# Side-chain replacements in a minibinder for a Pedobacter response regulator

The site considered here, on a response regulator from Pedobacter, consists largely of loops in which nonpolar side chains lie among amides, hydroxyls and charges of both signs. A binder must cover the former without stripping the latter of water unless it supplies a polar partner in return. The starting design is a helical minibinder of 78 residues. None of these binders has been made or assayed, and all structures and binding effects are predictions.

Target sequence, possibly one domain of the protein: MPKHISSTPKIFILDDDHDILNSLTELFKSENFRVSSATDACNLYERLDEFGPDLLLLDVVLKVDNGNRICEELKADSRYSHIPIILMSAIYNFHRQTSSSPVFADDYIDKPFSNDEILEKVLTLLRQD

Starting binder: SGEAAVYALLDRLAGDIYERAKDVDEKWANDIVDAFIMFVERNKETYSPESLMYQLQKIYNFYLDEIEYKRERLRAAQ

Predicted complex (target, then binder):
């Protein structure tokens, strides 16, 4: 279902790199998003329930967590499977490497990326649900 | 030197991951080695040696977890 114009989009960002979190938070706030972020998956489900994001940006290679496993868990849980997920990866061509394995993310982006690249991907998924 | 330390770590971590992954899927094990090499090649002129080594360790831990995940799935499929 398309978003109403009066609805402010909400984005949740999980990445253990503070510079990336700060940069993405500034970008999306400037685009009139509500932003919540975390550096680890501690209490992730509680955070998602409280914030109610419309989209999740999720780092694949986290300090103590695995973004692939987090994505798989969320997509398998009917409470969260509706949330579009973009996996961010420092591994070049990660999407191609995992094409023979089940990864249920809605989109991928390789680090480093530009503000325009990530914004375009986010807006595309929010139009499609 | 800092650069030499990066390549020594790269060689050790990629070699260890290859040996762990080859019995699961040898083509994938080669892809993992390539991923380690490409990460350093693409980032060596932008990031400090310390940052590269930190990221290599994180990538290594990620693949350890992925190898175990794939082994568990193979055992469940038998």
């Amino acid at each position: 279902m398309p978003k109403h114009i009066s609805s402010t989009p909400k984005i949740f960002i999980l990445d253990d790199d503070h510079d990336i979190l700060n940069s993405l938070t500034e970008l999306f706030k400037s685009e009139n998003f509500r932003v919540s972020s975390a550096t680890d998956a501690c209490n992730l489900y509680e955070r998602l329930d409280e914030f109610g994001p419309d989209l999740l940006l999720l780092d694949v290679v986290l300090k103590v967590d695995n973004g692939n496993r987090i994505c798989e868990e969320l997509k398998a849980d009917s409470r969260y499977s509706h949330i579009p997920i973009i996996l961010m990866s420092a591994i070049y061509n990660f999407h191609r490497q995992t094409s023979s394995s089940p990864v249920f993310a809605d989109d991928y982006i390789d680090k480093p990326f530009s503000n325009d690249e990530i914004l375009e991907k986010v807006l595309t998924l929010l139009r499609q649900d | 030197s800092g650069e030499a330390a990066v390549y020594a770590l790269l060689d050790r971590l990629a070699g260890d991951i290859y040996e762990r992954a080859k019995d699961v899927d040898e083509k994938w094990a080669n892809d993992i080695v390539d991923a380690f090499i490409m990460f350093v090649e693409r980032n060596k002129e932008t990031y400090s040696p310390e940052s590269l080594m930190y990221q290599l360790q994180k990538i290594y831990n990620f693949y350890l977890d992925e190898i175990e995940y794939k082994r568990e799935r193979l055992r469940a499929a038998q």

Each variant is built on and compared with the incumbent, the best design so far. Replacements always refer to the binder.

## 1. D31E + E66R

Computed against the starting design, D31E + E66R is strongly negative for binding. Originally, binder Asp31 rests against target Gln97, while binder Glu66 hydrogen-bonds to target Asn66 and Asn68 and pairs with target Arg69. The variant has no reliable bound model. Reversing the charge at 66 plausibly turns attraction into repulsion, although the longer acid at 31 may contribute.

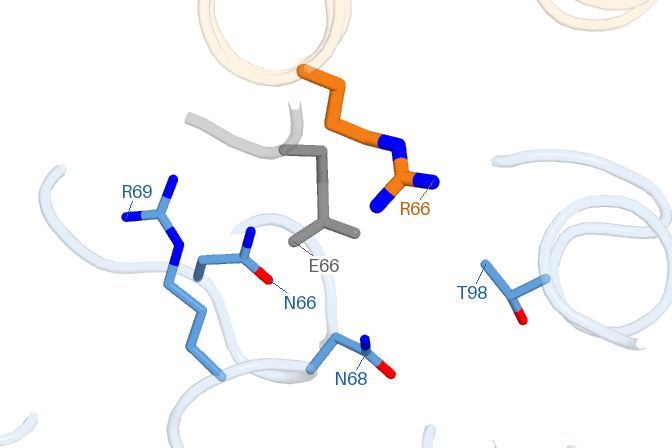
E66R near target Asn66, Asn68, Arg69 and Thr98, with the old side chain gray, the new one orange and target residues blue. These views use one predicted model apiece and draw its polar contacts as dashes; only those that persist from model to model count as bonds in the text.

## 2. Y63F + Y69R

Applied to the starting design, Y63F + Y69R is predicted to benefit binding. Binder Phe63 stays against target Ile91 but gives up the tyrosine's packing and hydrogen bond with target Gln97. At binder position 69, hydrogen bonds to target Arg69 and Glu72 give way to a salt bridge with that glutamate and a hydrogen bond to the backbone of target Ser101. Binder Glu72 also gains a salt bridge with target Arg69. Better charge pairing may explain the gain, but the replacements are not separated. This variant becomes the incumbent.

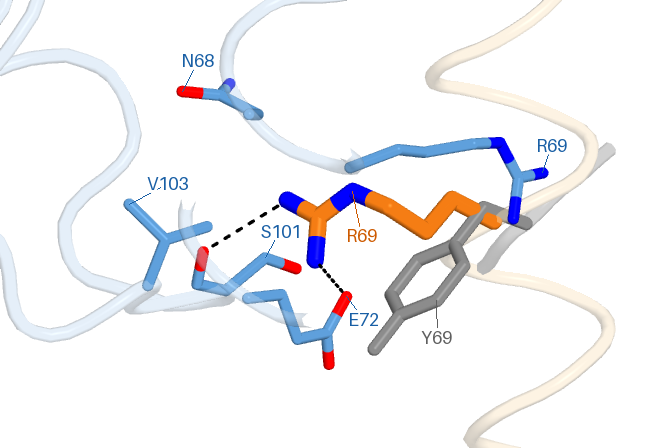
Y69R with target Asn68, Arg69, Glu72, Ser101 and Val103.

## 3. D25H + W28L

Were the binder to take on D25H + W28L, its predicted binding would be essentially unchanged. Neither residue at binder loop position 25 holds a steady contact. On helix 2, binder Trp28 only grazes target Gln97, and its leucine replacement only grazes target Phe94. A few contacts lapse elsewhere, including that of binder Phe62 with target Phe94, at no evident cost. The incumbent stands.

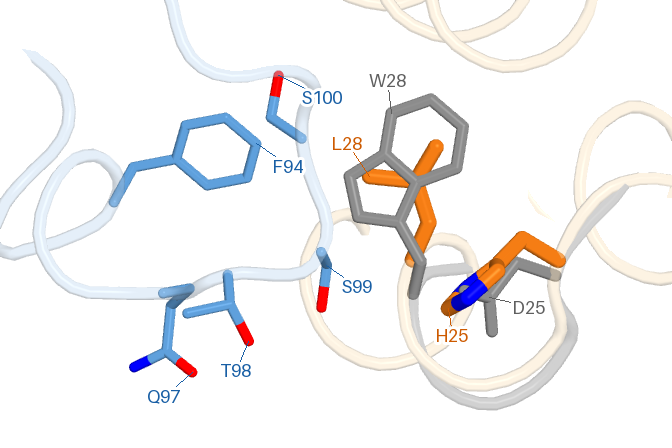
W28L and D25H with target Phe94, Gln97, Thr98, Ser99 and Ser100.

## 4. D11F + I17S + W28L

D11F + I17S + W28L computes as positive for binding relative to the incumbent. Binder positions 11 and 17, on helix 1, have no lasting target contact before or after. Binder Leu28 now settles against target Phe94 and Ser99, while binder Ile59 reaches target Ile91 and binder Phe63 reaches target Phe94. Because W28L also appears in the neutral variant 3, the helix 1 replacements may help indirectly, perhaps by adjusting how the helices sit. All three are carried forward.

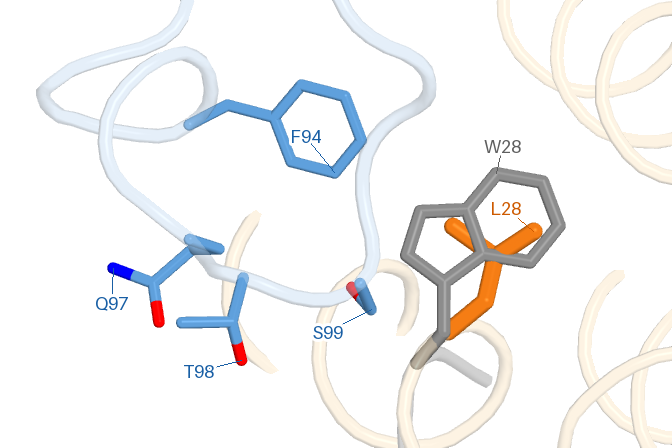
W28L with target Phe94, Gln97, Thr98 and Ser99.

## 5. F39I + R42E

In this binder, F39I + R42E is predicted to be highly detrimental to binding. Binder position 39 remains marginal, brushing target Ile91 instead of Ala90. Binder Arg42 lies against target Tyr92, a contact that glutamate does not keep. Arginine's long chain and flat cationic head suit an aromatic neighbor, so its removal is a likely cause, though losing Phe39 could also disturb the binder's own packing.

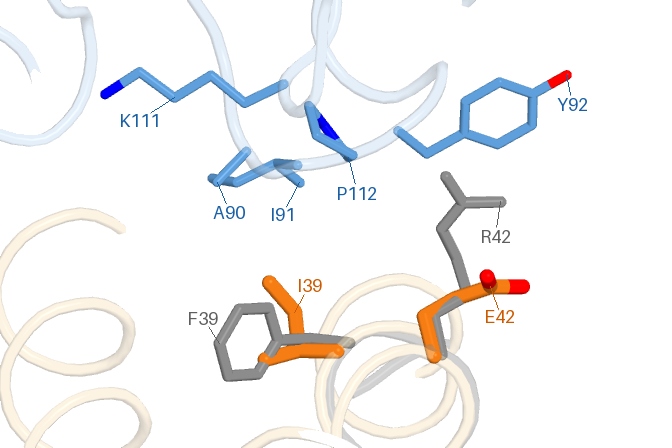
R42E and F39I with target Ala90, Ile91, Tyr92, Lys111 and Pro112.

## 6. L28I + D31N + F62L + F63K

With L28I + D31N + F62L + F63K, a large loss of binding would be expected. No dependable complex emerges. In the incumbent, binder Phe62 and Phe63 on helix 3 together cover target Val60, Val61, Ile91 and Phe94. Shrinking one and charging the other probably spoils this nonpolar cluster. The replacements of binder Leu28 and Asp31, both touching target Ser99, may add to the damage.

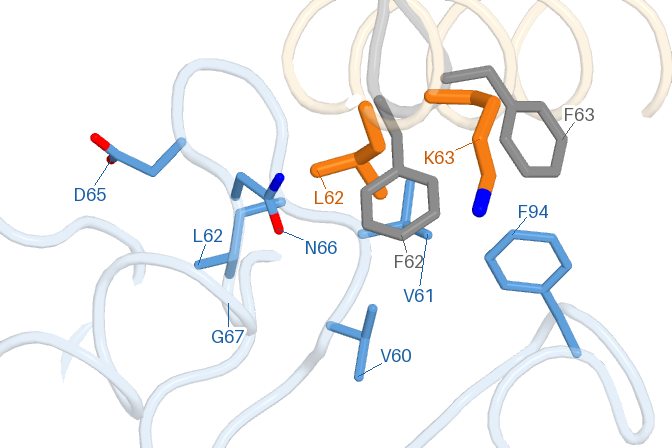
F62L and F63K laid onto the earlier design's pose, with target Val60, Val61, Leu62, Asp65, Asn66, Gly67 and Phe94.

## 7. G2S + S51R + L74I

Set against the incumbent, G2S + S51R + L74I is roughly flat for computed binding. Binder positions 2 and 74 stay out of steady contact with the target. On helix 3, Arg51 forms a salt bridge with target Asp17 that the short serine cannot make. Such a pair may yield little if it remains exposed to water. The variant is not adopted.

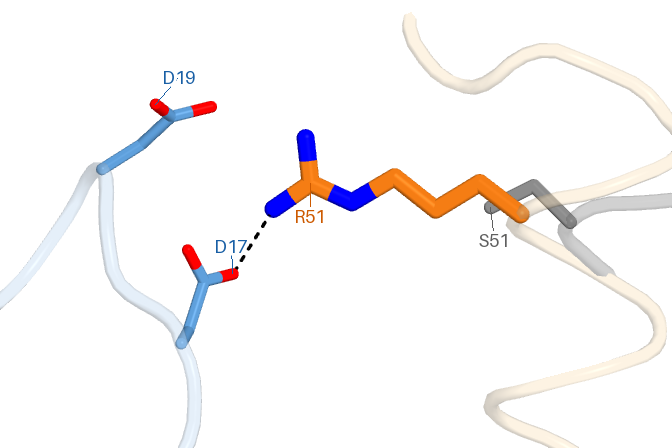
S51R with target Asp17 and Asp19.

## 8. G2S + D25H + S51R + Q55E

Introducing G2S + D25H + S51R + Q55E is predicted to favor binding. Binder Arg51 again pairs with target Asp17, and binder His25 lies against target Ser99, which the aspartate scarcely reached. Binder positions 2 and 55 make no persistent contact. Elsewhere, binder Lys58 gains target Lys63 as a packing partner and binder Phe62 loses target Phe94. Since D25H and S51R each occur in an earlier neutral variant, the gain may depend on the combination or on Q55E. All four enter the incumbent.

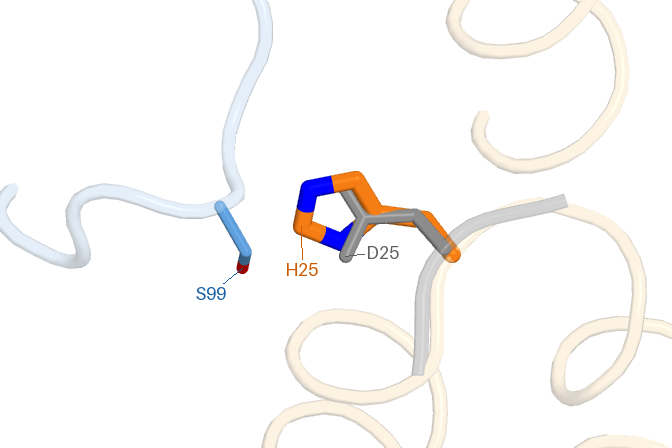
D25H with target Ser99.

## 9. R42L + K58R + R69E + E72D

Should the binder acquire R42L + K58R + R69E + E72D, its modelled binding would fall sharply. The variant cannot be placed reliably on the target. It alters the contact with target Tyr92 and the binder's salt bridges from Lys58 to target Asp16, Arg69 to target Glu72, and Glu72 to target Arg69. R69E is a natural suspect because it would face an acid with an acid, but even the charge-preserving replacements change reach and geometry.

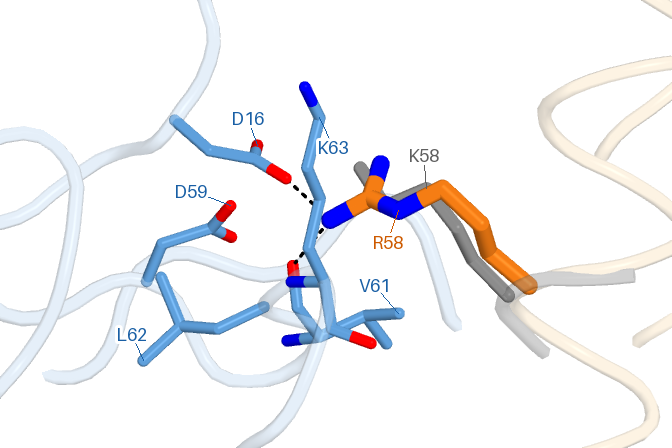
K58R with target Asp16, Asp59, Val61, Leu62 and Lys63.

## 10. F62M + E66N

The computed comparison of F62M + E66N with the incumbent is heavily negative for binding. Binder Met62 keeps target Val60, Val61 and Ile91, and trades target Asn66 for Phe94. At binder position 66, asparagine retains the hydrogen bond to target Asn66 but loses that to Asn68. Binder His25, Leu28 and Asp65 also shed contacts. A flexible thioether and a shorter, uncharged amide may hold helix 3 less firmly than the ring and carboxylate do.

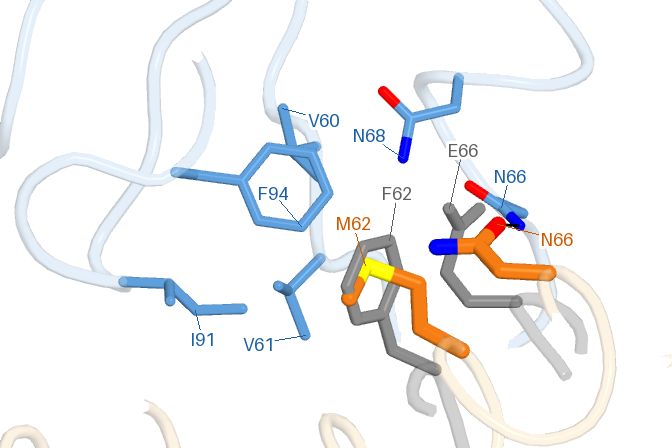
F62M and E66N with target Val60, Val61, Asn66, Asn68, Ile91 and Phe94.

## 11. K27Y + F62Q

K27Y + F62Q is predicted to harm binding severely. No trustworthy bound arrangement is found. Binder Lys27 ordinarily touches target Ser99, and binder Phe62 sits among target Val60, Val61, Asn66 and Ile91. A glutamine amide would probably find too few hydrogen-bond partners in that mostly nonpolar setting, although the tyrosine's effect is not isolated.

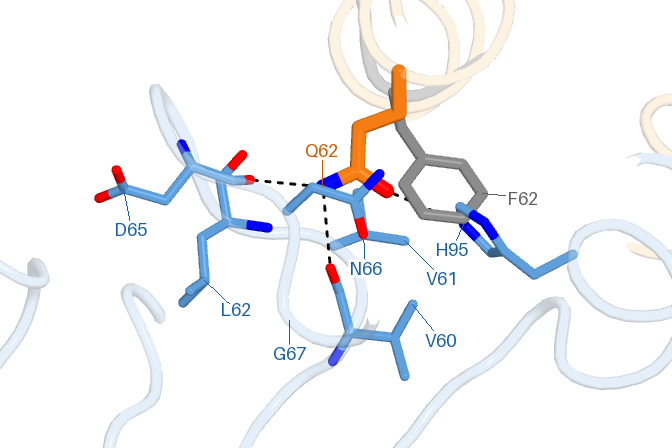
F62Q with target Val60, Val61, Leu62, Asp65, Asn66, Gly67 and His95.

## 12. L28S + I59L

Were L28S + I59L adopted, the expected result would be weaker binding. Binder Leu59 preserves the contact with target Ile91. Binder Ser28, however, no longer holds target Phe94 or Ser99, and binder His25, Lys27 and Asp31 lose interactions with that serine too. The pattern suggests that leucine at 28 helps seat the start of helix 2 against the target loop.

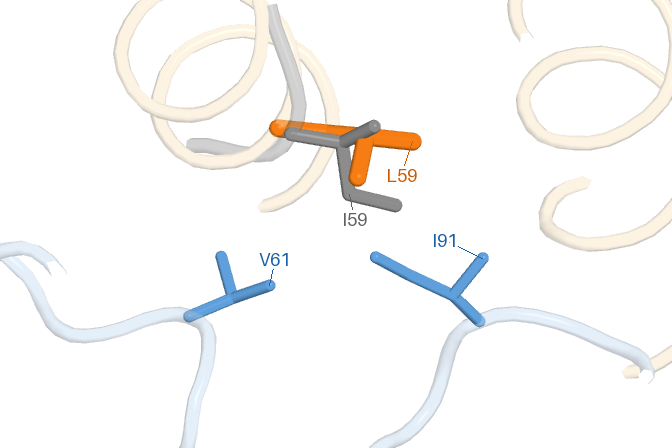
I59L with target Val61 and Ile91.

## 13. L28F + A35L + R51H + F62W

Relative to the incumbent, L28F + A35L + R51H + F62W computes as markedly unfavorable for binding. Binder Trp62 keeps the phenylalanine's partners, adds target Phe94 and hydrogen-bonds to target Asn66, while binder Leu35 reaches target Ile91. Yet binder Phe28 has no steady contact, binder His51 drops the salt bridge with target Asp17, and binder His25 and Lys27 leave target Ser99. Extra central bulk may displace the edges of the interface, but individual effects are unresolved.

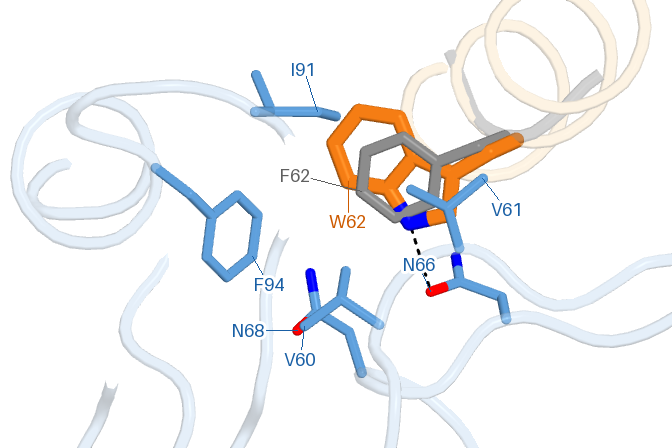
F62W with target Val60, Val61, Asn66, Asn68, Ile91 and Phe94.

## 14. L28W + F39M + R69N

Applied to the incumbent, L28W + F39M + R69N is predicted to impair binding greatly. Binder Trp28 keeps target Phe94 and engages target Thr98, including its backbone, but it and its neighbors lose target Ser99. Binder position 39 still only skims target Ala90. Binder Asn69 hydrogen-bonds to target Arg69, relieving a close approach of like charges, but forfeits target Glu72 and the Ser101 backbone. Together these losses appear to outweigh the new contacts.

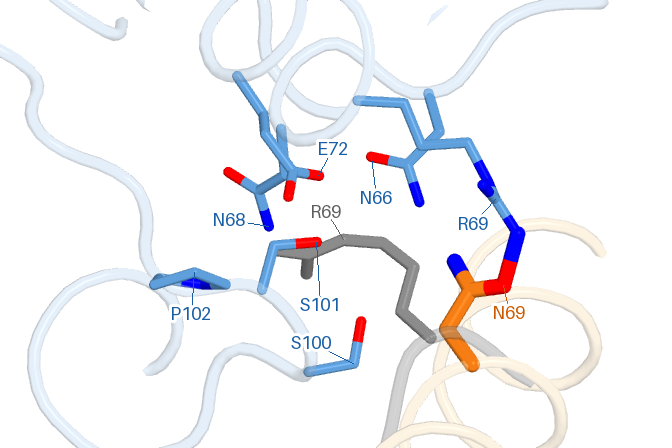
R69N with target Asn66, Asn68, Arg69, Glu72, Ser100, Ser101 and Pro102.

## 15. D31S + A35I + R42F + F62K

If the binder carried D31S + A35I + R42F + F62K, much of its predicted binding would be lost. The variant yields no credible complex. Lysine at 62 would bring a charge among the target's valines and Ile91, where desolvation is probably costly. The other replacements affect the binder's contacts with target Gln97, Ser99 and Tyr92 and add bulk near target Phe94, so the cause may be shared.

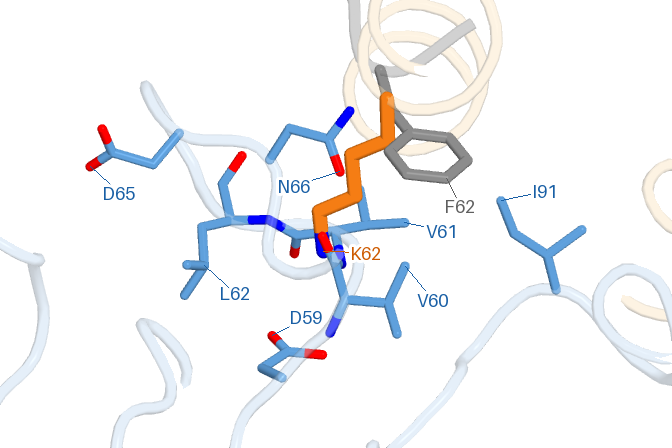
F62K laid onto the earlier design's pose, with target Asp59, Val60, Val61, Leu62, Asp65, Asn66 and Ile91.

## 16. D31N + K58P + E72M

In the computed comparison, D31N + K58P + E72M is strongly adverse for binding. Its bound position is unresolved. The variant removes the binder charges that pair with target Asp16 and Arg69, and neutralizes binder Asp31 beside target Ser99. Proline also lacks a backbone amide hydrogen and may distort helix 3 one turn before Phe62.

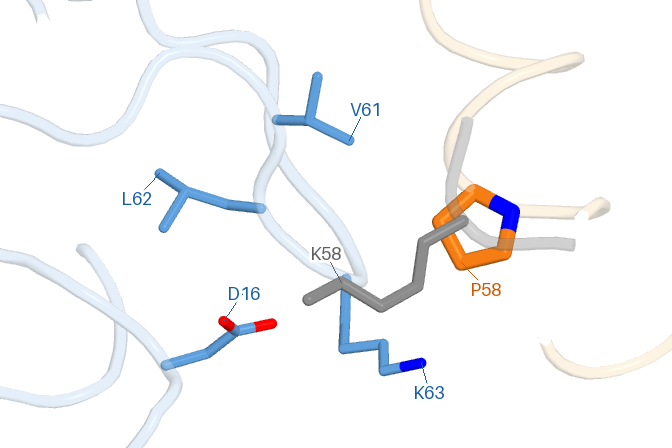
K58P with target Asp16, Val61, Leu62 and Lys63.

## The resulting design

Variant 8 is the best overall, with much better predicted binding than the starting design and a confidently modelled interface. It carries G2S + D11F + I17S + D25H + W28L + S51R + Q55E + Y63F + Y69R.

Final binder: SSEAAVYALLFRLAGDSYERAKDVHEKLANDIVDAFIMFVERNKETYSPERLMYELQKIYNFFLDEIERKRERLRAAQ

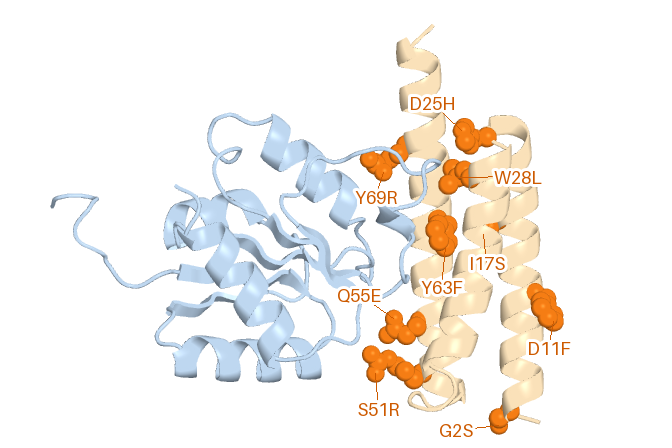
The final complex, with the target pale blue, the binder pale orange and side chains that differ from the start as orange spheres.

## What the predictions favor at this site

The predictions favor a nonpolar center on helix 3, where binder Ile59, Phe62 and Phe63 cover target Val60, Val61, Ile91 and Phe94. Every variant replacing Phe62 fares much worse, although each includes other replacements.

Around that center, they favor matched polar groups. Binder Lys58 and Arg51 meet target Asp16 and Asp17, binder Asp65 and Glu72 meet target Arg69, and binder Glu66 accepts hydrogen bonds from target Asn66 and Asn68. Binder Arg69 reaches target Glu72 and the Ser101 backbone. On helix 2, the preferred binder residues are a medium-sized aliphatic Leu28 against target Phe94 and Ser99, a short acidic Asp31 at target Gln97 and Ser99, and Arg42 against target Tyr92.

Because replacements always come in groups, these preferences are inferences. They argue against polar or charged groups in the nonpolar center, charge reversals around it, proline within helix 3, and larger side chains that add local contacts while the binder loses its hold on the target's Ser99 loop.